The target is UPF0102 protein CEE37_08150, a bacterial protein.

Target sequence: MNPSTRDIGNEAEGQAAQYLQNKGYRIIVRNYRIRFAEIDIIAQKDDVLVFCEVKSSRFSGESHPEIRVGHKKQIKIAKCAQSFLVENRPSFDSCRFDIISVKLVRGETVVEHFENAFWPPDGWDD
Starting binder sequence: MLKEITFEEALKIANLTEDQLLEKVEASANGKFRYMMKAEYEGREYVVIFKERKGKIKAYAFELKR

Computed backbone of the complex, before any changes:
């Protein structure tokens, strides 16, 4: 029985959330959505609010390309984060955008956390 | 609405000296100059953004409105 792409993505997001909790983050919300965009995980540790994109890969244990989020996706995530901040007015001092990579390597789940991995590109406010 | 502002304006809104900004960037570092923070300025709340691009520091702010 082969899991669907949707099921694989959901499992990876759950693994990312568990990873963050094990590192002392509090999960505020998962799959926060506005009409045009979604943030996979919003979490907080101390006074730092973190907007996380979860990237899953079924095959990249030996060598892999640089983890990144495309320009258009960065804009959507940034607008979604802005909406979250305006609507929920969380308590925080600073915020950042992280990537959490979840890979299956020889049957083992490997999680990598790239802090401060991307930011809103120029022109995202337009 | 995100608005590009001068580095001096951003420091004023954030109530930071340049040295204080550098300390915050270093504390959050992965080797890149980028930092986003909440600030209160003249009775309004903002998010202030500092980033380096092409060897120059750019700054932005947007107001948190209800």
């Amino acid at each position: 029985m082969n899991p669907s792409t949707r099921d694989i993505g959901n499992e990876a997001e759950g693994q990312a959330a568990q990873y963050l909790q094990n590192k002392g983050y509090r999960i505020i919300v998962r799959n926060y959505r506005i009409r045009f965009a979604e943030i996979d995980i919003i979490a907080q540790k101390d006074d730092v609010l973190v907007f996380c994109e979860v990237k899953s890969s079924r095959f990249s244990g030996e060598s892999h390309p640089e983890i990144r989020v495309g320009h258009k996706k960065q804009i959507k995530i940034a607008k979604c984060a802005q909406s979250f901040l305006v609507e929920n007015r969380p308590s925080f001092d600073s915020c950042r955008f992280d990537i959490i990579s979840v890979k299956l390597v020889r049957g083992e789940t490997v999680v990598e956390h790239f802090e401060n991995a991307f930011w809103p590109p120029d022109g995202w406010d337009d | 609405m995100l608005k590009e502002i001068t580095f001096e304006e951003a420091l004023k809104i954030a109530n930071l000296t340049e040295d204080q900004l550098l300390e915050k960037v270093e504390a959050s570092a992965n080797g890149k100059f980028r930092y986003m923070m909440k600030a209160e300025y003249e009775g309004r709340e903002y998010v202030v953004i500092f980033k380096e691009r092409k060897g120059k520091i750019k700054a932005y702010a947007f107001e948190l409105k209800r």

No binding experiment supports what follows: the structures and the binding outcomes alike were computed, not measured.

Against the template, at this point the starting binder, asparagine in place of Arg34 together with glycine in place of Ala29 was predicted to leave the binder essentially unchanged. Both residues sat in a loop of the binder. Arg34's side chain had hydrogen-bonded to the backbone of the target's Asn116 and Ala117 and lain against Asn116, Phe118 and Trp119; Asn34 kept only the contact with Trp119. Position 29 had no steady target contact before or after. The arginine's extra contacts perhaps contributed little to the prediction. The template stayed as it was.

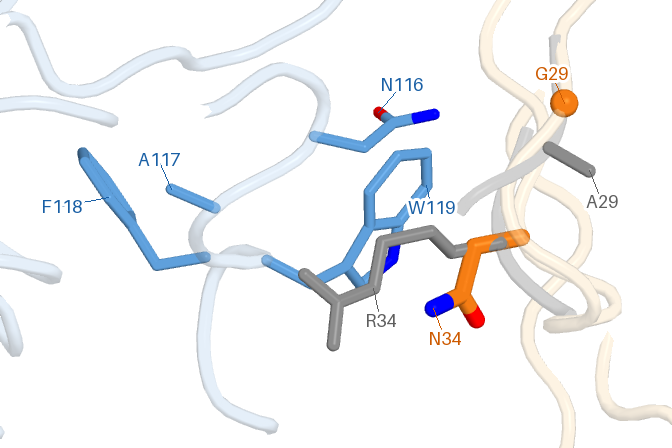
Asparagine in place of Arg34 and glycine in place of Ala29, near the target's Asn116, Ala117, Phe118 and Trp119 (old side chains gray, new ones orange, target residues blue). Here and below, any dashes link polar atoms that lie close in one sampled model; the description keeps to bonds found in a majority of the models.

After asparagine in place of Arg34 and isoleucine in place of Lys51, the binder was predicted to hold on to the target more tightly than the template did. Lys51, on the second strand, had reached the target's Trp119, Pro120 and Asp122, the last through a salt bridge. Ile51 gave up that charge pairing and rested against Trp119 and Pro120, while the binder's Arg53 gained contacts with Pro120 and Pro121. A nonpolar side chain probably suits this tryptophan and proline surface better than a charged one. The first candidate, which also carried Asn34, had ranked level, which points toward Ile51 without proving it. Both replacements entered the template.

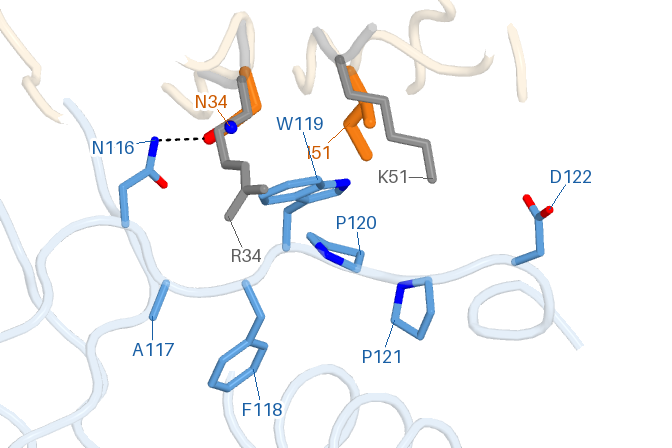
Asparagine in place of Arg34 and isoleucine in place of Lys51, with the target's Asn116, Ala117, Phe118, Trp119, Pro120, Pro121 and Asp122.

What was modeled next was methionine in place of Ser28, and it appeared to leave predicted binding about the same. Ser28, at the end of the second helix, had only grazed the target's Asn116. Met28 lay against Arg96, and its backbone hydrogen-bonded to Asn116. Elsewhere, the binder's Asn30 lost its hydrogen bond to the backbone of Asn116, and Phe62 lost its contact with Trp124. Gains and losses may simply have offset each other. The replacement was not carried forward.

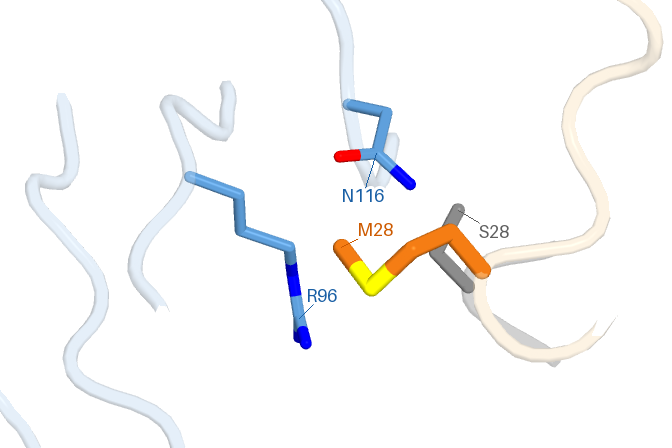
Methionine in place of Ser28, with the target's Arg96 and Asn116.

Against the template, proline in place of Lys65 was predicted to leave a better binder. This loop residue lies near the binder's C-terminus. Lys65 had made only marginal contact with the target's Val86 and Arg89, whereas Pro65 sat firmly against Val86 and its backbone hydrogen-bonded to Arg89. The likely reason is that a nonpolar ring suits Val86 and removes a positive charge from beside Arg89. This was a single replacement, so the predicted gain belongs to it, and it joined the template.

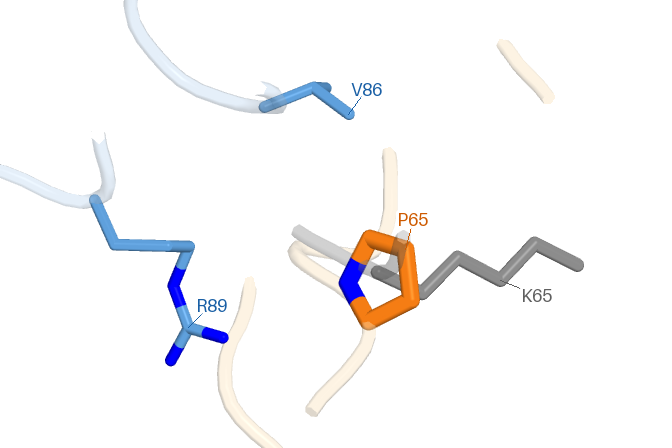
Proline in place of Lys65, with the target's Val86 and Arg89.

After tyrosine in place of Leu2, phenylalanine in place of Ile51, tyrosine in place of Arg53 and valine in place of Phe62, the binder was predicted to hold on to the target far more loosely than the template did. Tyr2 kept its neighbors, Trp124 and Asp125, and Phe51 kept Trp119 but lost Pro120. Tyr53 had no steady contact, where Arg53 had paired with Asp122 and hydrogen-bonded to the backbone of Pro120 and Pro121. Val62 reached only Gln82, where Phe62 had also covered Leu85, Val86 and Trp124. Lost charge pairing and lost nonpolar bulk probably both hurt, but the four changes cannot be separated. The template was kept.

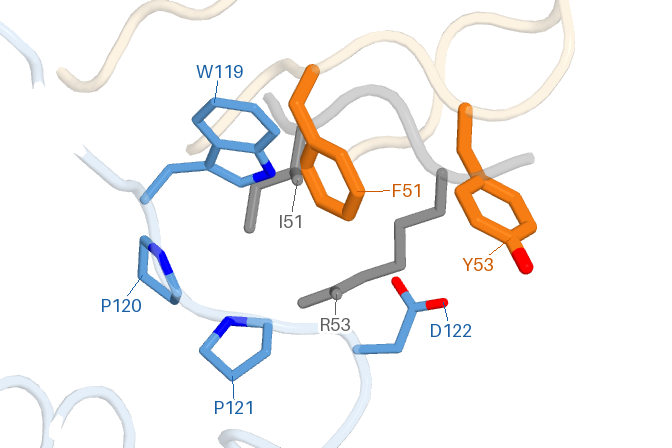
Tyrosine in place of Arg53 and phenylalanine in place of Ile51, with the target's Trp119, Pro120, Pro121 and Asp122.

What was modeled next was histidine in place of Phe62 with aspartate in place of Leu64, and the pair appeared to impair predicted binding severely. In the template, Phe62 on the third strand covered the target's Gln82, Leu85, Val86 and Trp124, and Leu64 in the following loop touched Leu85, Val86 and Arg89. The model could not place the altered binder reliably, so its new contacts cannot be read. Putting a polar and a charged side chain against a largely nonpolar patch is a plausible cause. Neither was kept.

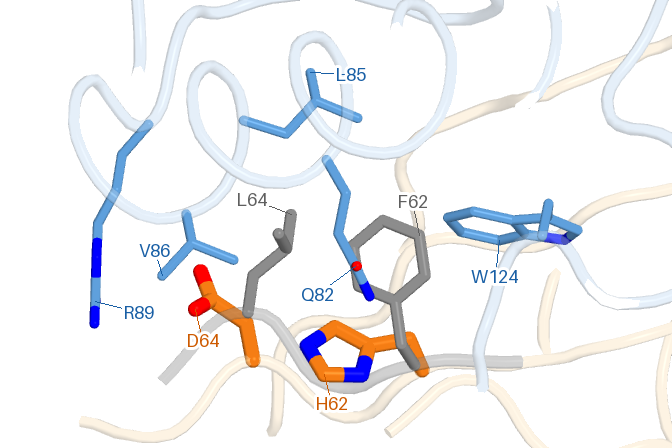
Histidine in place of Phe62 and aspartate in place of Leu64, with the target's Gln82, Leu85, Val86, Arg89 and Trp124.

Against the template, aspartate in place of Glu26, arginine in place of Lys32, aspartate in place of Glu45 and leucine in place of Pro65 were together predicted to leave a far poorer binder. Asp26 moved away from the like-charged Glu115 of the target, Arg32 stayed against Trp119, and Asp45 kept the salt bridge with Arg89. Leu65 kept its backbone hydrogen bond to Arg89 but lost Val86. These modest differences do not explain so large a predicted drop. The template did not change.

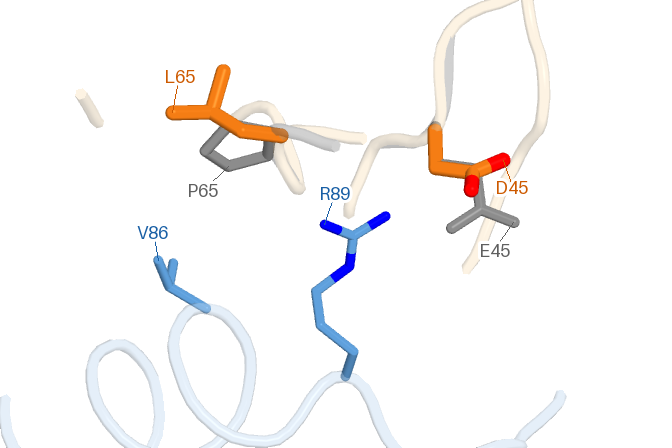
Leucine in place of Pro65 and aspartate in place of Glu45, with the target's Val86 and Arg89.

After asparagine in place of Glu52 and glycine in place of Phe62, the binder was predicted to hold on to the target far more loosely than the template did. Glu52, on the second strand, had only skimmed the target's Trp119, while Phe62 filled the space beside Gln82, Leu85, Val86 and Trp124. Again the modeled placement was too uncertain for new contacts to be read. Glycine has no side chain to cover that patch, which is the likelier source of the loss, though the pair was not split. Both were dropped.

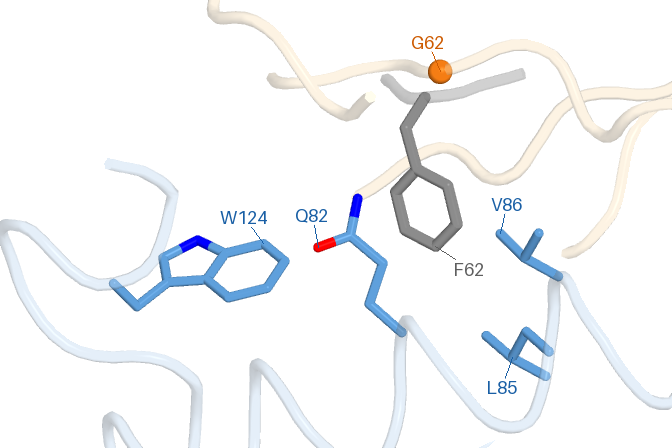
Glycine in place of Phe62, with the target's Gln82, Leu85, Val86 and Trp124.

What was modeled next was phenylalanine in place of Leu2 with tyrosine in place of Ile49, and it appeared to leave predicted binding about the same. Phe2 stayed on the target's Trp124 but lost Asp125. Tyr49, on the second strand, left Trp124 for Trp119 and Pro120, and its side chain hydrogen-bonded to the backbone of Pro120; the binder's Ile51 lost its own contact with Pro120. One set of aromatic and nonpolar contacts was apparently exchanged for another. The template stood.

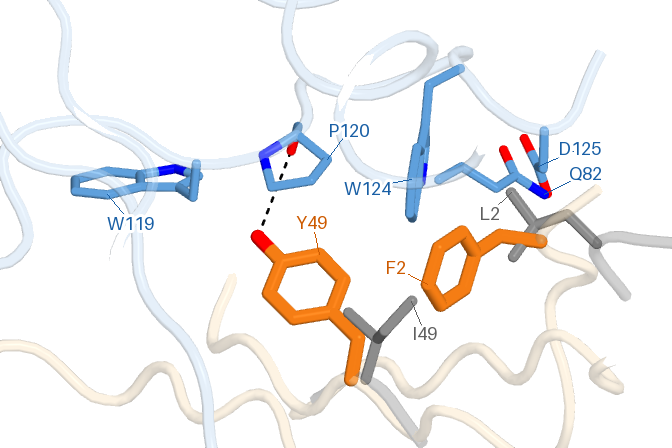
Phenylalanine in place of Leu2 and tyrosine in place of Ile49, with the target's Gln82, Trp119, Pro120, Trp124 and Asp125.

Against the template, valine in place of Leu2, arginine in place of Lys32, proline in place of Asn34 and lysine in place of Pro65 were together predicted to leave the binder about as good as before. Val2 kept Trp124 and Asp125. Arg32 and Pro34 each formed a backbone hydrogen bond to the target's Asn116, although Arg32 left Trp119. Lys65 fell back to marginal contact with Val86 and Arg89, and Arg53 lost its contacts with Pro120 and Pro121. Gains around Asn116 may have balanced these losses. None of the four was carried forward.

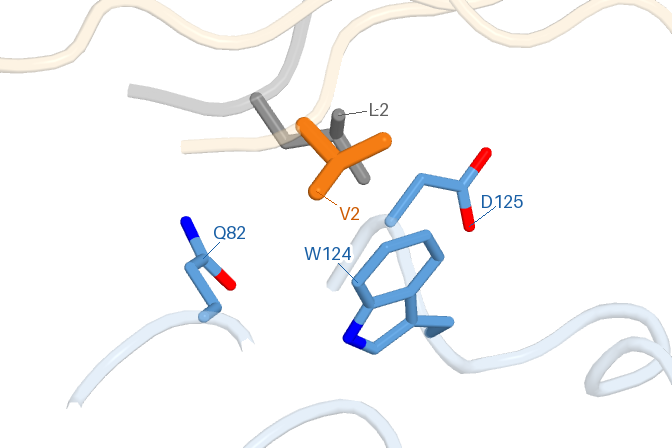
Valine in place of Leu2, with the target's Gln82, Trp124 and Asp125.

After methionine in place of Ser28, glycine in place of Ala29, serine in place of Asn30 and arginine in place of Lys32, the binder was predicted to hold on to the target more tightly than the template did. Met28 lay against the target's Arg96 and Asn116. Ser30 exchanged Trp119 for Asn116, which it also hydrogen-bonded. Gly29 still touched nothing steadily, and Arg32 stayed on Trp119. Methionine's longer side chain probably helps by reaching more of the target than serine could, yet alone it had ranked level on an earlier template, so the credit stays with the group. All four joined the template.

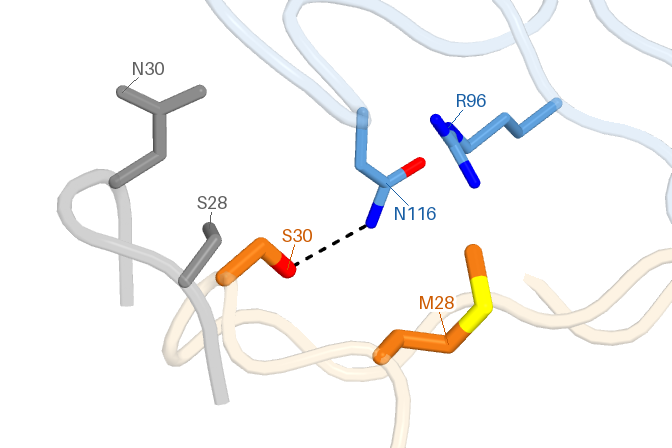
Serine in place of Asn30 and methionine in place of Ser28, with the old binder laid onto the new pose and the target's Arg96 and Asn116 drawn.

What was modeled next was tyrosine in place of Met36 with asparagine in place of Phe62, and it appeared to impair predicted binding severely. Met36, on the first strand, paired backbone to backbone with the target's Cys95 while its side chain covered Cys95, Phe97 and Pro120. Phe62 held its usual nonpolar patch. No dependable placement emerged for the altered binder. Polar asparagine is a poor substitute for phenylalanine there, and tyrosine's bulk may also have fitted badly, but the two were not tested apart. The template was retained.

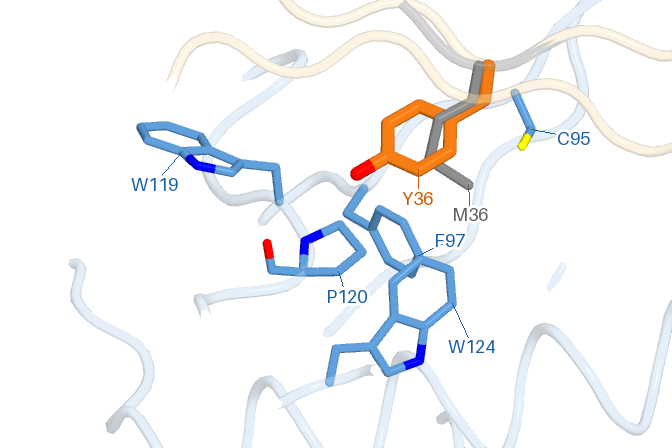
Tyrosine in place of Met36, with the target's Cys95, Phe97, Trp119, Pro120 and Trp124.

Against the template, threonine in place of Arg32, serine in place of Ile49, valine in place of Ile51 and histidine in place of Phe62 were together predicted to leave a far poorer binder. Ser49 lost Trp124, Val51 kept Trp119 but lost Pro120, and His62 kept only Gln82. Thr32 merely brushed Asn116. The binder's Lys58 and Tyr60 gained polar contacts with the target's Asp122, but these evidently did not compensate for the nonpolar contact given up. Nothing was carried forward.

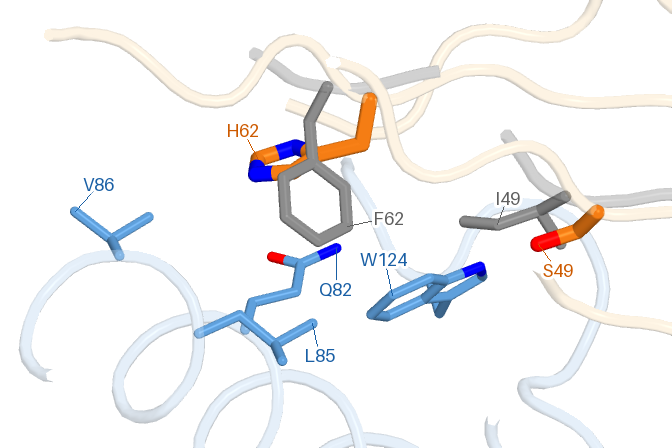
Histidine in place of Phe62 and serine in place of Ile49, with the target's Gln82, Leu85, Val86 and Trp124.

After lysine in place of Asn34 and glutamate in place of Met36, the binder was predicted to hold on to the target far more loosely than the template did. Asn34 had hydrogen-bonded to the target's Asn116 and touched Trp119; Met36 had covered Cys95, Phe97 and Pro120. The altered binder had no trustworthy placement. A negative charge set against that nonpolar surface is a likely cause, though Lys34 may have contributed. The template was unchanged.

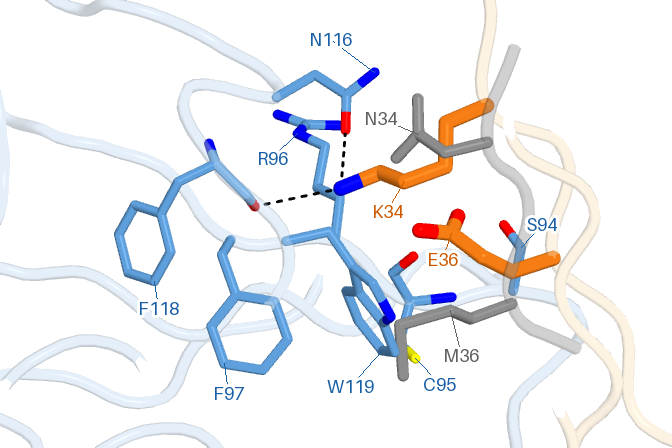
Glutamate in place of Met36 and lysine in place of Asn34, with the target's Ser94, Cys95, Arg96, Phe97, Asn116, Phe118 and Trp119.

What was modeled next was tyrosine in place of Phe62 with glutamate in place of Arg66, and it appeared to impair predicted binding. Tyr62 kept the target's Gln82 and Val86 but lost Leu85 and Trp124. Glu66, in the C-terminal loop, stayed only marginally in contact with Arg89, as Arg66 had been. Tyrosine's added polar group may be unwelcome in the nonpolar patch, although the pair was not separated. Phe62 and Arg66 stayed.

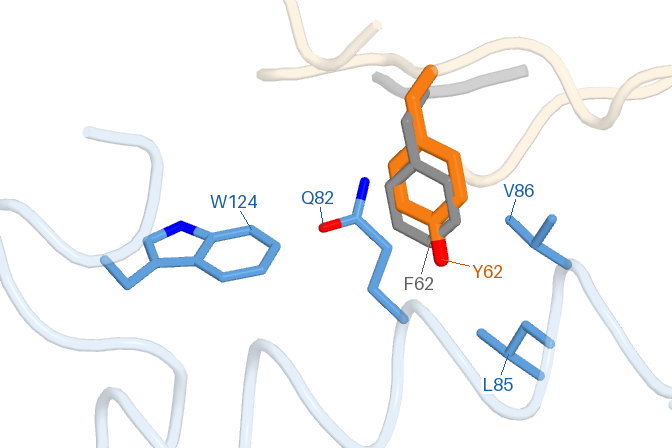
Tyrosine in place of Phe62, with the target's Gln82, Leu85, Val86 and Trp124.

Against the template, proline in place of Lys38 and lysine in place of Arg53 were together predicted to leave a far poorer binder. Pro38, on the first strand, still touched the target's Phe92 and Asp93 but lost the backbone pairing with Asp93. Lys53 kept the salt bridge with Asp122 but lost the hydrogen bonds to the backbone of Pro120 and Pro121. Proline generally disrupts strand pairing, which probably accounts for part of the drop. Neither was kept.

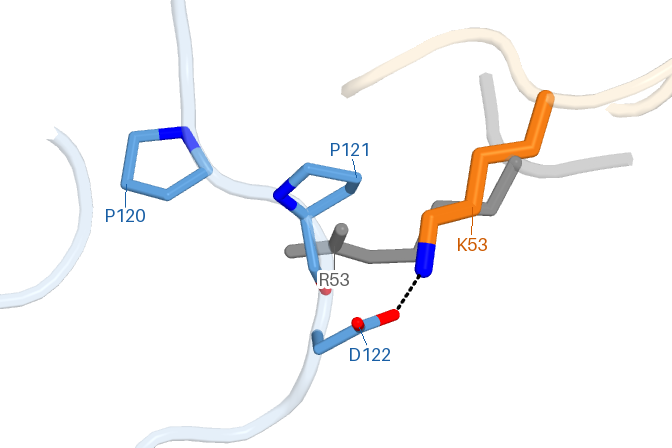
Lysine in place of Arg53, with the target's Pro120, Pro121 and Asp122.

After tyrosine in place of Phe33 and glutamate in place of Lys56, the binder was predicted to hold on to the target more tightly than the template did. Neither position, one in a loop and one on the third strand, had steady target contact before or after. Nearby, Met28 shifted from Asn116's side chain to Val48, and the backbones of Met28 and Gly29 hydrogen-bonded to Asn116, while Ser30 lost its hydrogen bond there and Arg32 lost Trp119. These mixed shifts do not clearly explain the predicted gain. Both replacements entered the template.

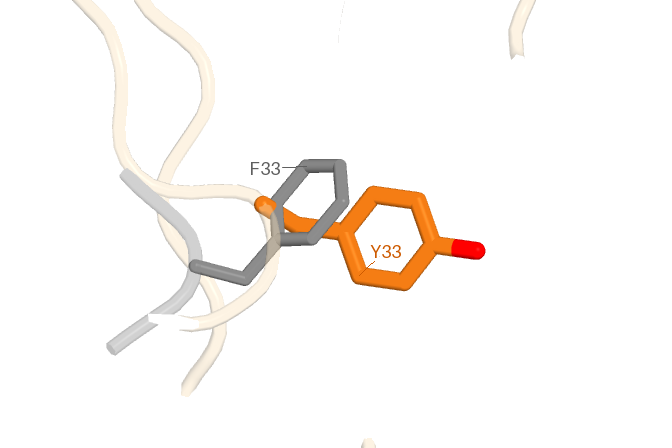
Tyrosine in place of Phe33, with no target residue close enough to be drawn.

That last candidate was the overall best, and it was predicted to bind far better than the starting binder.

Final binder sequence: MLKEITFEEALKIANLTEDQLLEKVEAMGSGRYNYMMKAEYEGREYVVIFIERKGEIKAYAFELPR

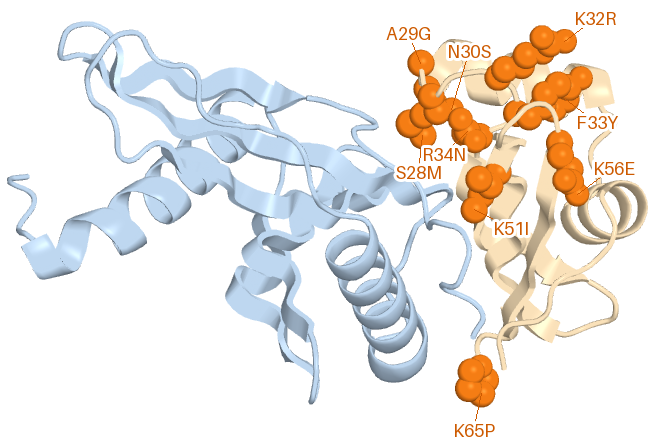
The whole final complex, target pale blue and binder pale orange, with the side chains that differ from the start shown as orange spheres.

Taken together, the predictions favored a binder that covers this target's nonpolar surfaces with nonpolar side chains and reserves charge for its charged residues. Position 62 was the most consistent: phenylalanine covered Gln82, Leu85 and Val86, and every candidate that replaced it, whether with something smaller, more polar or merely hydroxylated, ranked worse, though always alongside other changes. Leu64 supported the same patch, and aspartate there belonged to a failed pair. Proline at 65, tested alone, was favored over lysine beside Val86 and Arg89.

On the strands, methionine at 36 suited Cys95 and Phe97, and the candidates with tyrosine or glutamate there fared much worse. Position 38 seemed to need a residue that keeps its backbone pairing with Asp93, so proline is best avoided. Isoleucine at 51 looked better than lysine against Trp119 and Pro120. Arginine at 53 served both Asp122 and the neighboring prolines; tyrosine and lysine each appeared in much poorer candidates.

Other positions were more forgiving. Leucine, phenylalanine or valine at 2 and isoleucine or tyrosine at 49 kept predicted binding level in the sets tried, while serine at 49 occurred in a much poorer one. Near Asn116, asparagine at 34 was sufficient, and methionine at 28 helped only as part of a group. The gain that came with Tyr33 and Glu56, away from the interface, remains unexplained.